# Designing a nanobody against a Desulfosporosinus 3D domain-containing protein

Target, the 3D domain-containing protein from Desulfosporosinus (possibly a single domain of it): MGGLRPNLVVLFDTLPIGARVIVGTDSSEWVGNYGGVIDGVLFLTNARLFSNVGNPIDGIQSVVRIPIINLQYVSY

Starting nanobody, numbered sequentially along the chain: QVQLQESGGGLVQAGGSLRLSCAVSGITISTYNLYWYRQAPGKQRELVAIILDDGEPSYADSAKGRFTISRDNTKNTVYLQMDNLKPEDTAVYYCNANDDDDNYWGQGTQVTVSS

Predicted complex (target, then binder):
């Protein structure tokens, strides 16, 4: 898959700003508030990173930028 | 009490300009990320522009080249300069401020762009 999957594009078009989401990448999960997408980059606000076994890795981050091409899933 | 008060909205002809202000009290914005969102009737609220606490701005595609976000930490105020306005820019515009701990919203200002 060389670009954005169509279902992720539709999801972000309908997901309310501020919705609490879980976002998975290859190595970990972010839990944060949906803040929008700019230039193929997902903005999460007040987000926390968790390991694959559910342990927090860092404190709360005010803003996190995650390239959409790196996303495996979004749960909300 | 933290308060974000938007102003500068109004009715403008297509092609015109408006400058929105968001005056902040109760916190000092210097360590906060600042955002402009907008919501048109019947639509979801959408991100327009971000200016991070280090001053780095980012813009949604709909805003690039026409809108400029800026901050003045001495006046505790964030701005959105909107140029070349289009009818599709008609919305309530909201400012938002957050840091690691807190997230604050304004009540919005109406922008109406007539053809």
């Amino acid at each position: 898959m060389g670009g954005l999957r169509p279902n992720l594009v539709v999801l972000f078009d309908t997901l309310p700003i501020g919705a609490r989401v879980i976002v998975g990448t290859d190595s970990s999960e972010w839990v944060g508030n949906y803040g929008g997408v700019i230039d193929g980059v997902l903005f999460l606000t007040n987000a926390r990173l968790f390991s694959n076994v559910g342990n927090p890795i860092d404190g709360i981050q005010s803003v996190v930028r995650i390239p959409i091409i790196n996303l495996q899933y979004v749960s909300y | 009490q933290v308060q974000l008060q938007e102003s500068g909205g109004g009715l403008v002809q297509a092609g015109g300009s408006l400058r929105l202000s968001c005056a902040v009290s109760g916190i000092t914005i210097s360590t906060y990320n600042l955002y402009w969102y907008r919501q048109a009737p019947g639509k979801q609220r959408e991100l327009v522009a971000i200016i991070l606490d280090d001053g780095e701005p980012s813009y949604a595609d709909s805003a690039k080249g026409r809108f400029t976000i800026s901050r003045d930490n001495t006046k505790n105020t964030v701005y959105l300069q909107m140029d070349n306005l289009k009818p599709e820019d008609t919305a309530v515009y909201y400012c938002n401020a957050n840091d690691d701990d807190d997230n604050y919203w304004g009540q919005g200002t109406q922008v109406t762009v007539s053809s």

Every structure and binding outcome here is a prediction, and none has been measured.

## D100W

Compared with the starting design, D100W is predicted to bind far worse. The binder's D100, in CDR3, hydrogen bonds to the backbone of target S62, and its own backbone bonds to target N46. With tryptophan, no reliable complex emerges, perhaps because the large ring does not suit this polar spot.

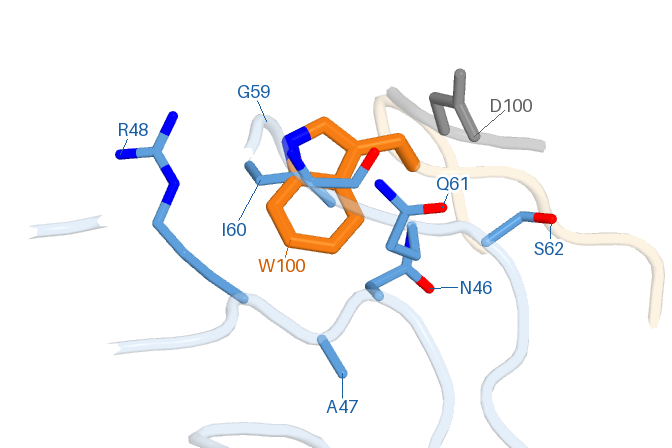
D100W laid onto the earlier design's pose near target N46 and S62, with the old side chain gray, the new one orange and target residues blue. Here and below, any dashes link polar atoms that lie close in one sampled model; only those that persist from model to model count as bonds in the text.

## N98Y

The thing to know about N98Y is that it greatly weakens the predicted interaction. The binder's N98, also in CDR3, hydrogen bonds to target N46 and the backbone of target S62. The variant has no dependable pose. Tyrosine probably cannot reproduce the bonding geometry of a short amide.

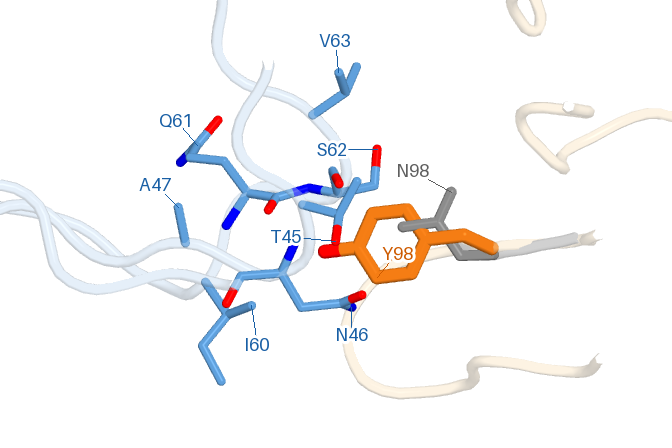
N98Y laid onto the earlier design's pose, near target T45, N46 and S62.

## Y35N

With Y35N, the binder is expected to bind much less tightly. Its Y35, in CDR1, only grazes target T45, S62 and V63, yet asparagine leaves the binding pose uncertain. The ring may fill space or support neighboring loops more than those light contacts suggest.

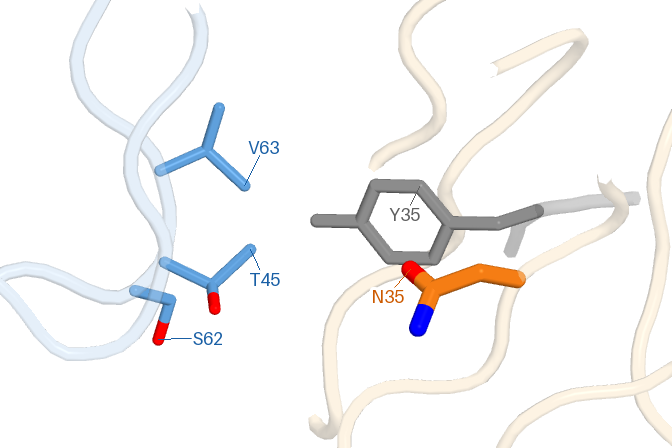
Y35N with target T45, S62 and V63.

## L52Q and N103T

The L52Q, N103T form grips the target far less tightly in the prediction. The binder's L52, in CDR2, brushes target V63 and R65, while its N103, in CDR3, hydrogen bonds to target N46. The variant finds no convincing pose, and we cannot tell which change is responsible.

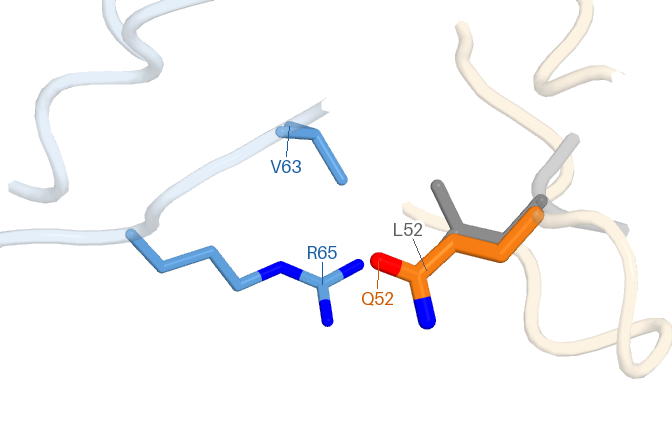
L52Q with target V63 and R65.

## N98D and N103D

The predicted effect of N98D with N103D is much weaker binding. Both binder asparagines hydrogen bond to target N46, and N98 also reaches the backbone of target S62. With aspartates, the complex cannot be placed reliably. Aspartate keeps the shape but loses the amide's hydrogen bond donor and adds charge to an already acidic CDR3. Either effect could matter, at either position.

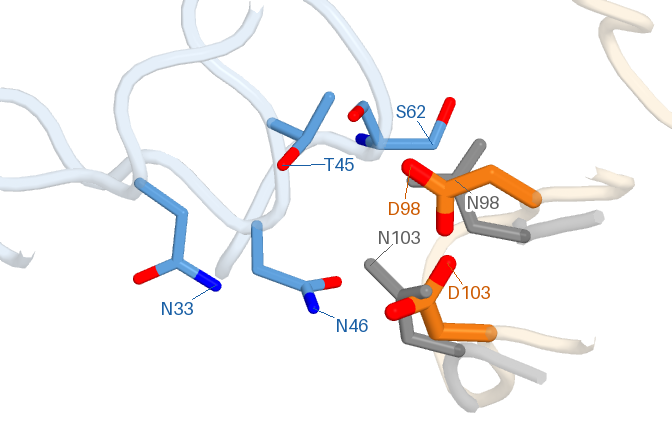
N98D and N103D with target T45, N46 and S62.

## D102G

Set against the starting design, D102G is predicted to bind far worse. The binder's D102 makes only glancing contact with target N46, and glycine makes no lasting contact. Nearby, binder N98 and the backbone of D100 lose their hydrogen bonds to N46. Flexible glycine may loosen the CDR3 shape that presents them.

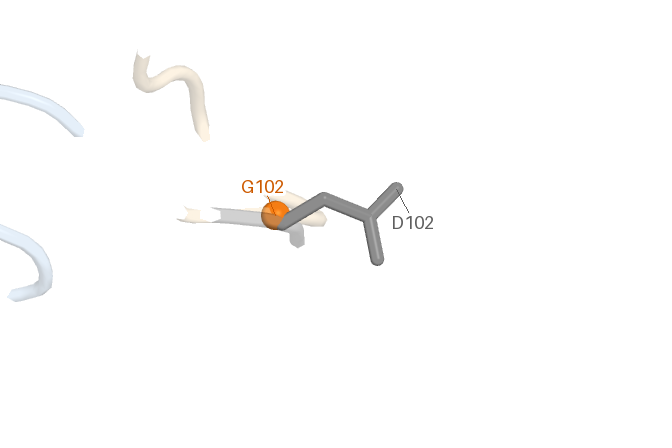
D102G, with no target residue close enough to be drawn.

## L52K

The key point about L52K is that it sharply weakens the modelled interaction. Leucine in the binder lies lightly against target V63 and R65, whereas lysine yields no trustworthy pose. Repulsion between the new positive charge and R65 is a plausible cause.

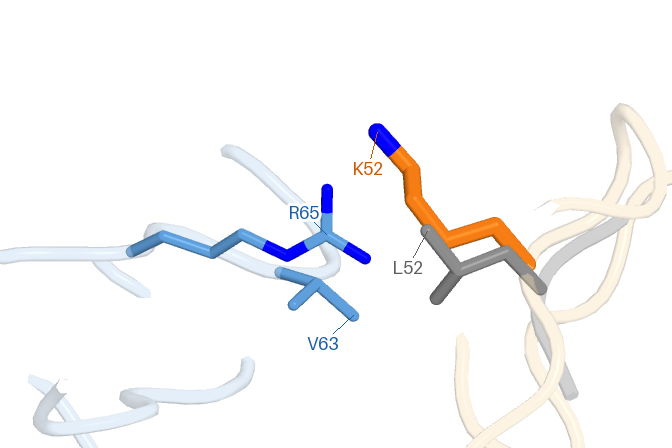
L52K with target V63 and R65.

## Y59I and D100E

With Y59I and D100E, the binder is expected to bind more tightly. Its residue 59, in CDR2, grazes target I38 before and after. At binder position 100, glutamate keeps the backbone bond to target N46 and trades the hydrogen bond to target S62 for packing against Q61 and S62. The longer side chain may fit better, but neither change is tested alone. Both carry forward in the best design so far.

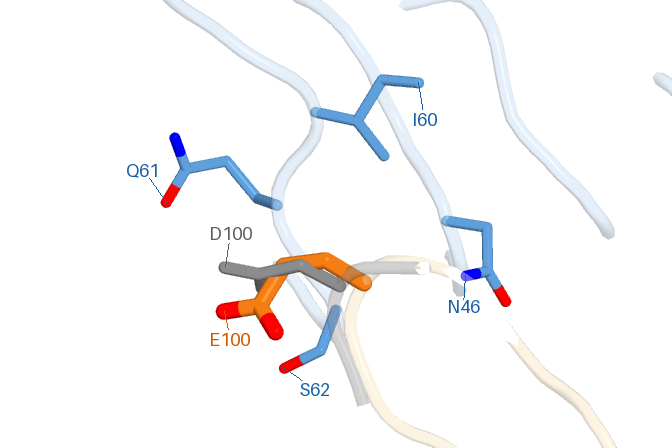
D100E with target N46, I60, Q61 and S62.

## L52D

The L52D form is predicted to grip the target more tightly, and the change is kept. Where leucine only brushed target V63 and R65, aspartate forms a salt bridge with R65. Binder N33 also gains packing against V63, while binder I50 loses contact with target I38. Taken with the lysine result, this suggests that position 52 responds to the charge of R65.

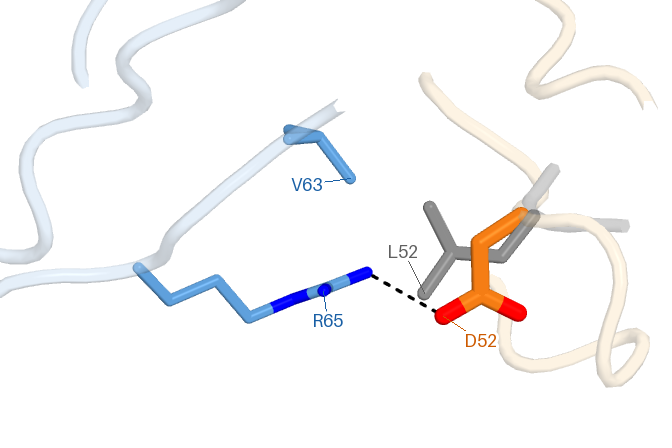
L52D with target V63 and R65.

## I59F

The expected effect of I59F is that binding gets much weaker. The binder's I59 just touches target I38, and phenylalanine leaves no credible pose. The contacts do not explain this, and ring size alone seems insufficient, since the starting design has tyrosine here.

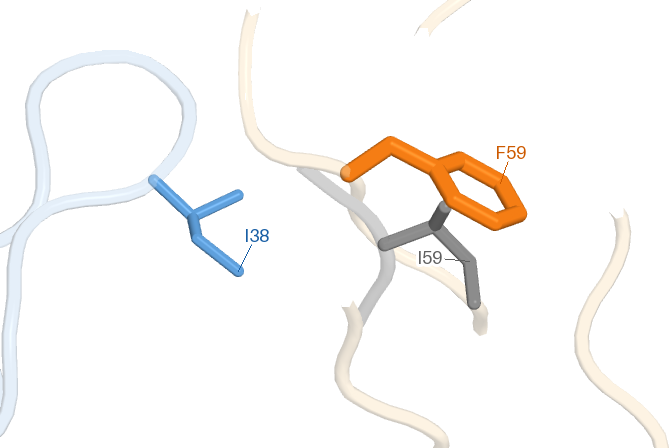
I59F with target I38.

## Y35V

Against the best design so far, Y35V is predicted to bind far worse. The binder's Y35 now rests against target T45, and valine has no stable target contact. Binder R45 also loses its packing with target I17, and binder N98 its bond to the backbone of target S62. Both a small polar and a small nonpolar replacement fare poorly, so the tyrosine's bulk probably helps seat the interface.

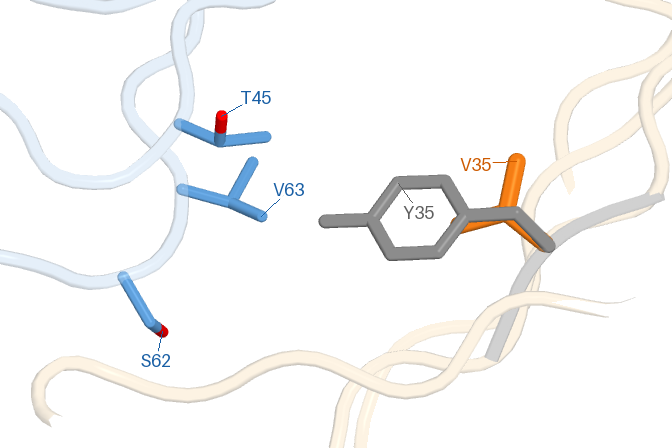
Y35V with target T45, S62 and V63.

## E100L

What matters about E100L is that it greatly weakens the predicted interaction. Leucine keeps the backbone bond to target N46 and extends the packing from target S62 to I60 and Q61. Binder N98 gains contact with target T45 but loses its bond to the S62 backbone. Broader packing need not help: as with tryptophan, a large hydrophobic group seems ill suited to this polar site.

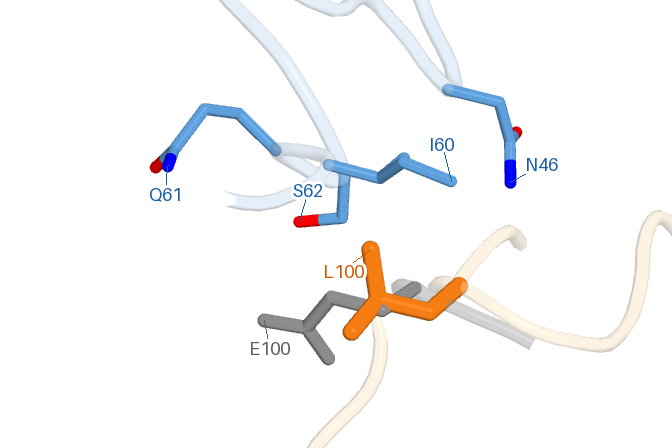
E100L with target N46, I60, Q61 and S62.

## E100T

With E100T, the binder is expected to bind about as tightly, and E100 stays. Threonine still lies against target S62, but hydrogen bonds to target N46 disappear from binder N98 and the backbones of residues 99 and 100. The contacts do not explain why this costs so little. The result suggests that position 100 needs polarity more than charge.

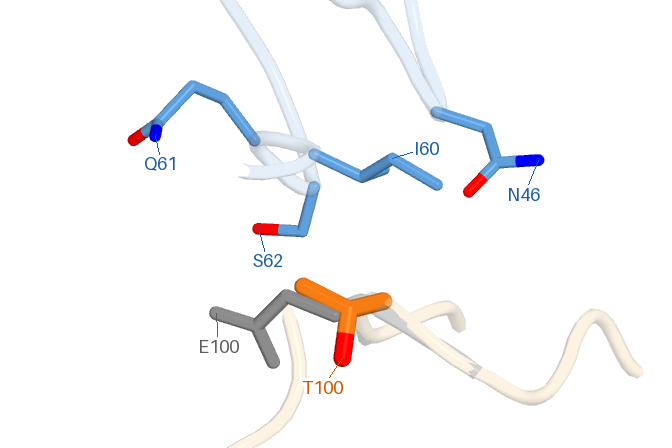
E100T with target N46, I60, Q61 and S62.

## S58A

The S58A form grips the target about as tightly in the prediction, so S58 is retained. Serine and alanine at this CDR2 position both sit against target I38. The hydroxyl seems dispensable, as we would expect beside a hydrocarbon side chain.

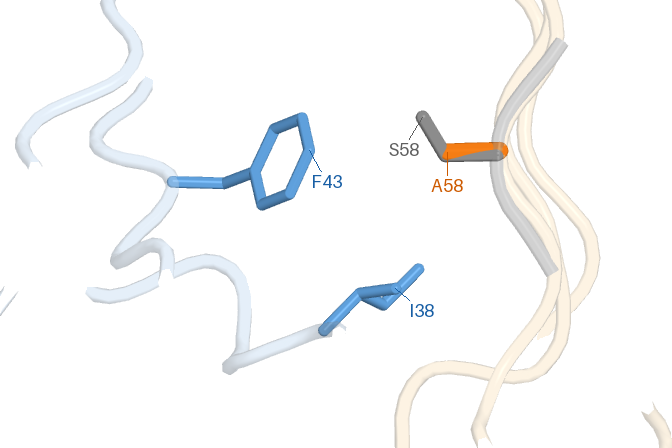
S58A with target I38 and F43.

## P57I

The predicted effect of P57I is stronger binding, and the change carries forward. Neither proline nor isoleucine at this CDR2 position keeps contact with the target, but the neighboring binder residue E56 gains a salt bridge with target R65. Removing proline's backbone constraint may let the loop settle differently.

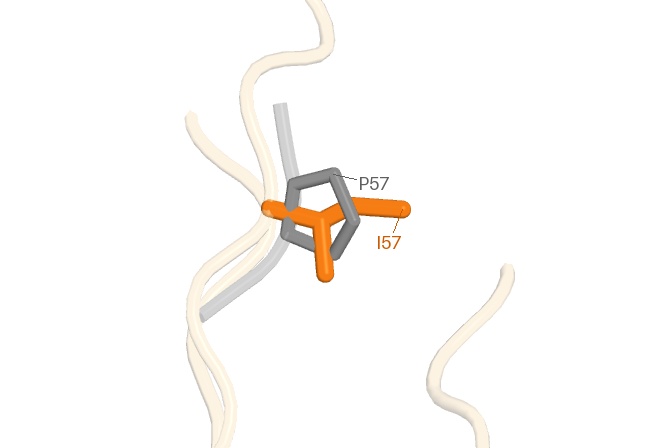
P57I, with no target residue close enough to be drawn.

## E56T

Compared with the best design so far, E56T is predicted to bind about equally well, and E56 stays. The binder's glutamate packs against target R65 and forms a salt bridge with it, whereas threonine only skims it. Binder N33 also loses packing with target V63, and binder S58 with target I38. The E56 salt bridge thus seems optional, perhaps because D52 already pairs with R65, and it may not explain the gain from P57I.

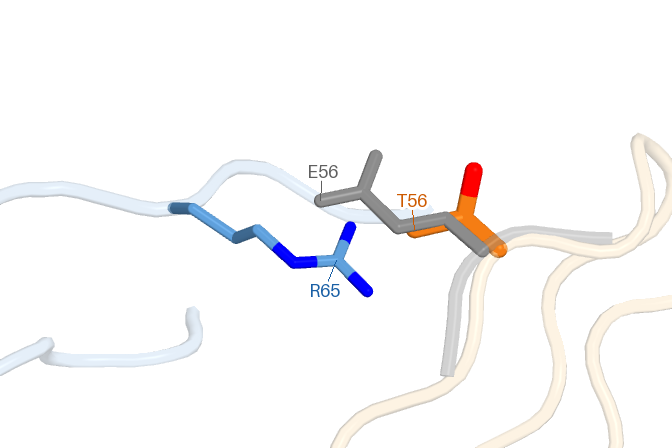
E56T with target R65.

## What the target wants from a binder

The best design overall carries L52D, P57I, Y59I and D100E. It is predicted to bind far better than the starting design, with a confidently modelled interface.

Final sequence: QVQLQESGGGLVQAGGSLRLSCAVSGITISTYNLYWYRQAPGKQRELVAIIDDDGEISIADSAKGRFTISRDNTKNTVYLQMDNLKPEDTAVYYCNANDEDDNYWGQGTQVTVSS

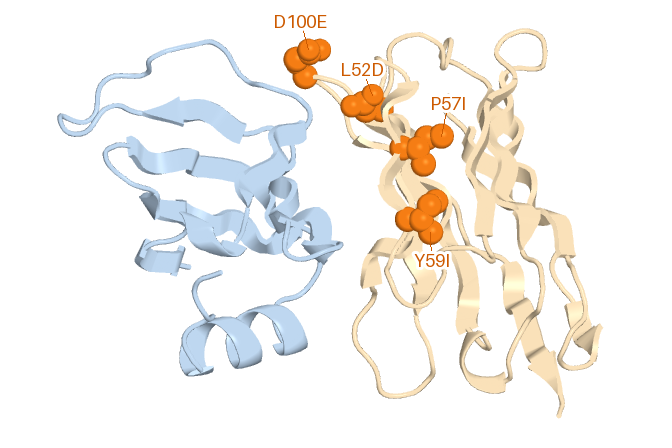
The final complex, with the target pale blue, the binder pale orange and the side chains that differ from the start as orange spheres.

The predictions favor a polar CDR3 against target N46 and S62. Binder N98 offers a short amide, the backbones of residues 99 and 100 bond to N46, and position 100 accepts glutamate or threonine. D102 and N103 are best kept, although N103 is only ever changed alongside another residue.

Near target R65, the predictions favor aspartate at binder position 52, while the acid at 56 is optional. In the same loop, they favor isoleucine over proline at 57 and over phenylalanine at 59, and small serine or alanine serves at 58. Against target T45, binder position 35 does best with its tyrosine.

The remaining modelled contacts are not tested by direct changes. Binder Y37, R45 and W105 cover target I17, and binder L47 and I50 supply hydrophobic packing across target G36, I38 and F43. Binder N33 hydrogen bonds to target S62, and binder Q44 to the backbone of target T14. Binder K64 pairs with target D39, despite the like charge of binder D61 nearby.

In the binder, the predictions argue against large hydrophobic side chains at 100, tyrosine at 98, aspartates at 98 and 103 together, glycine at 102, small residues at 35, and a positive charge at 52 facing target R65.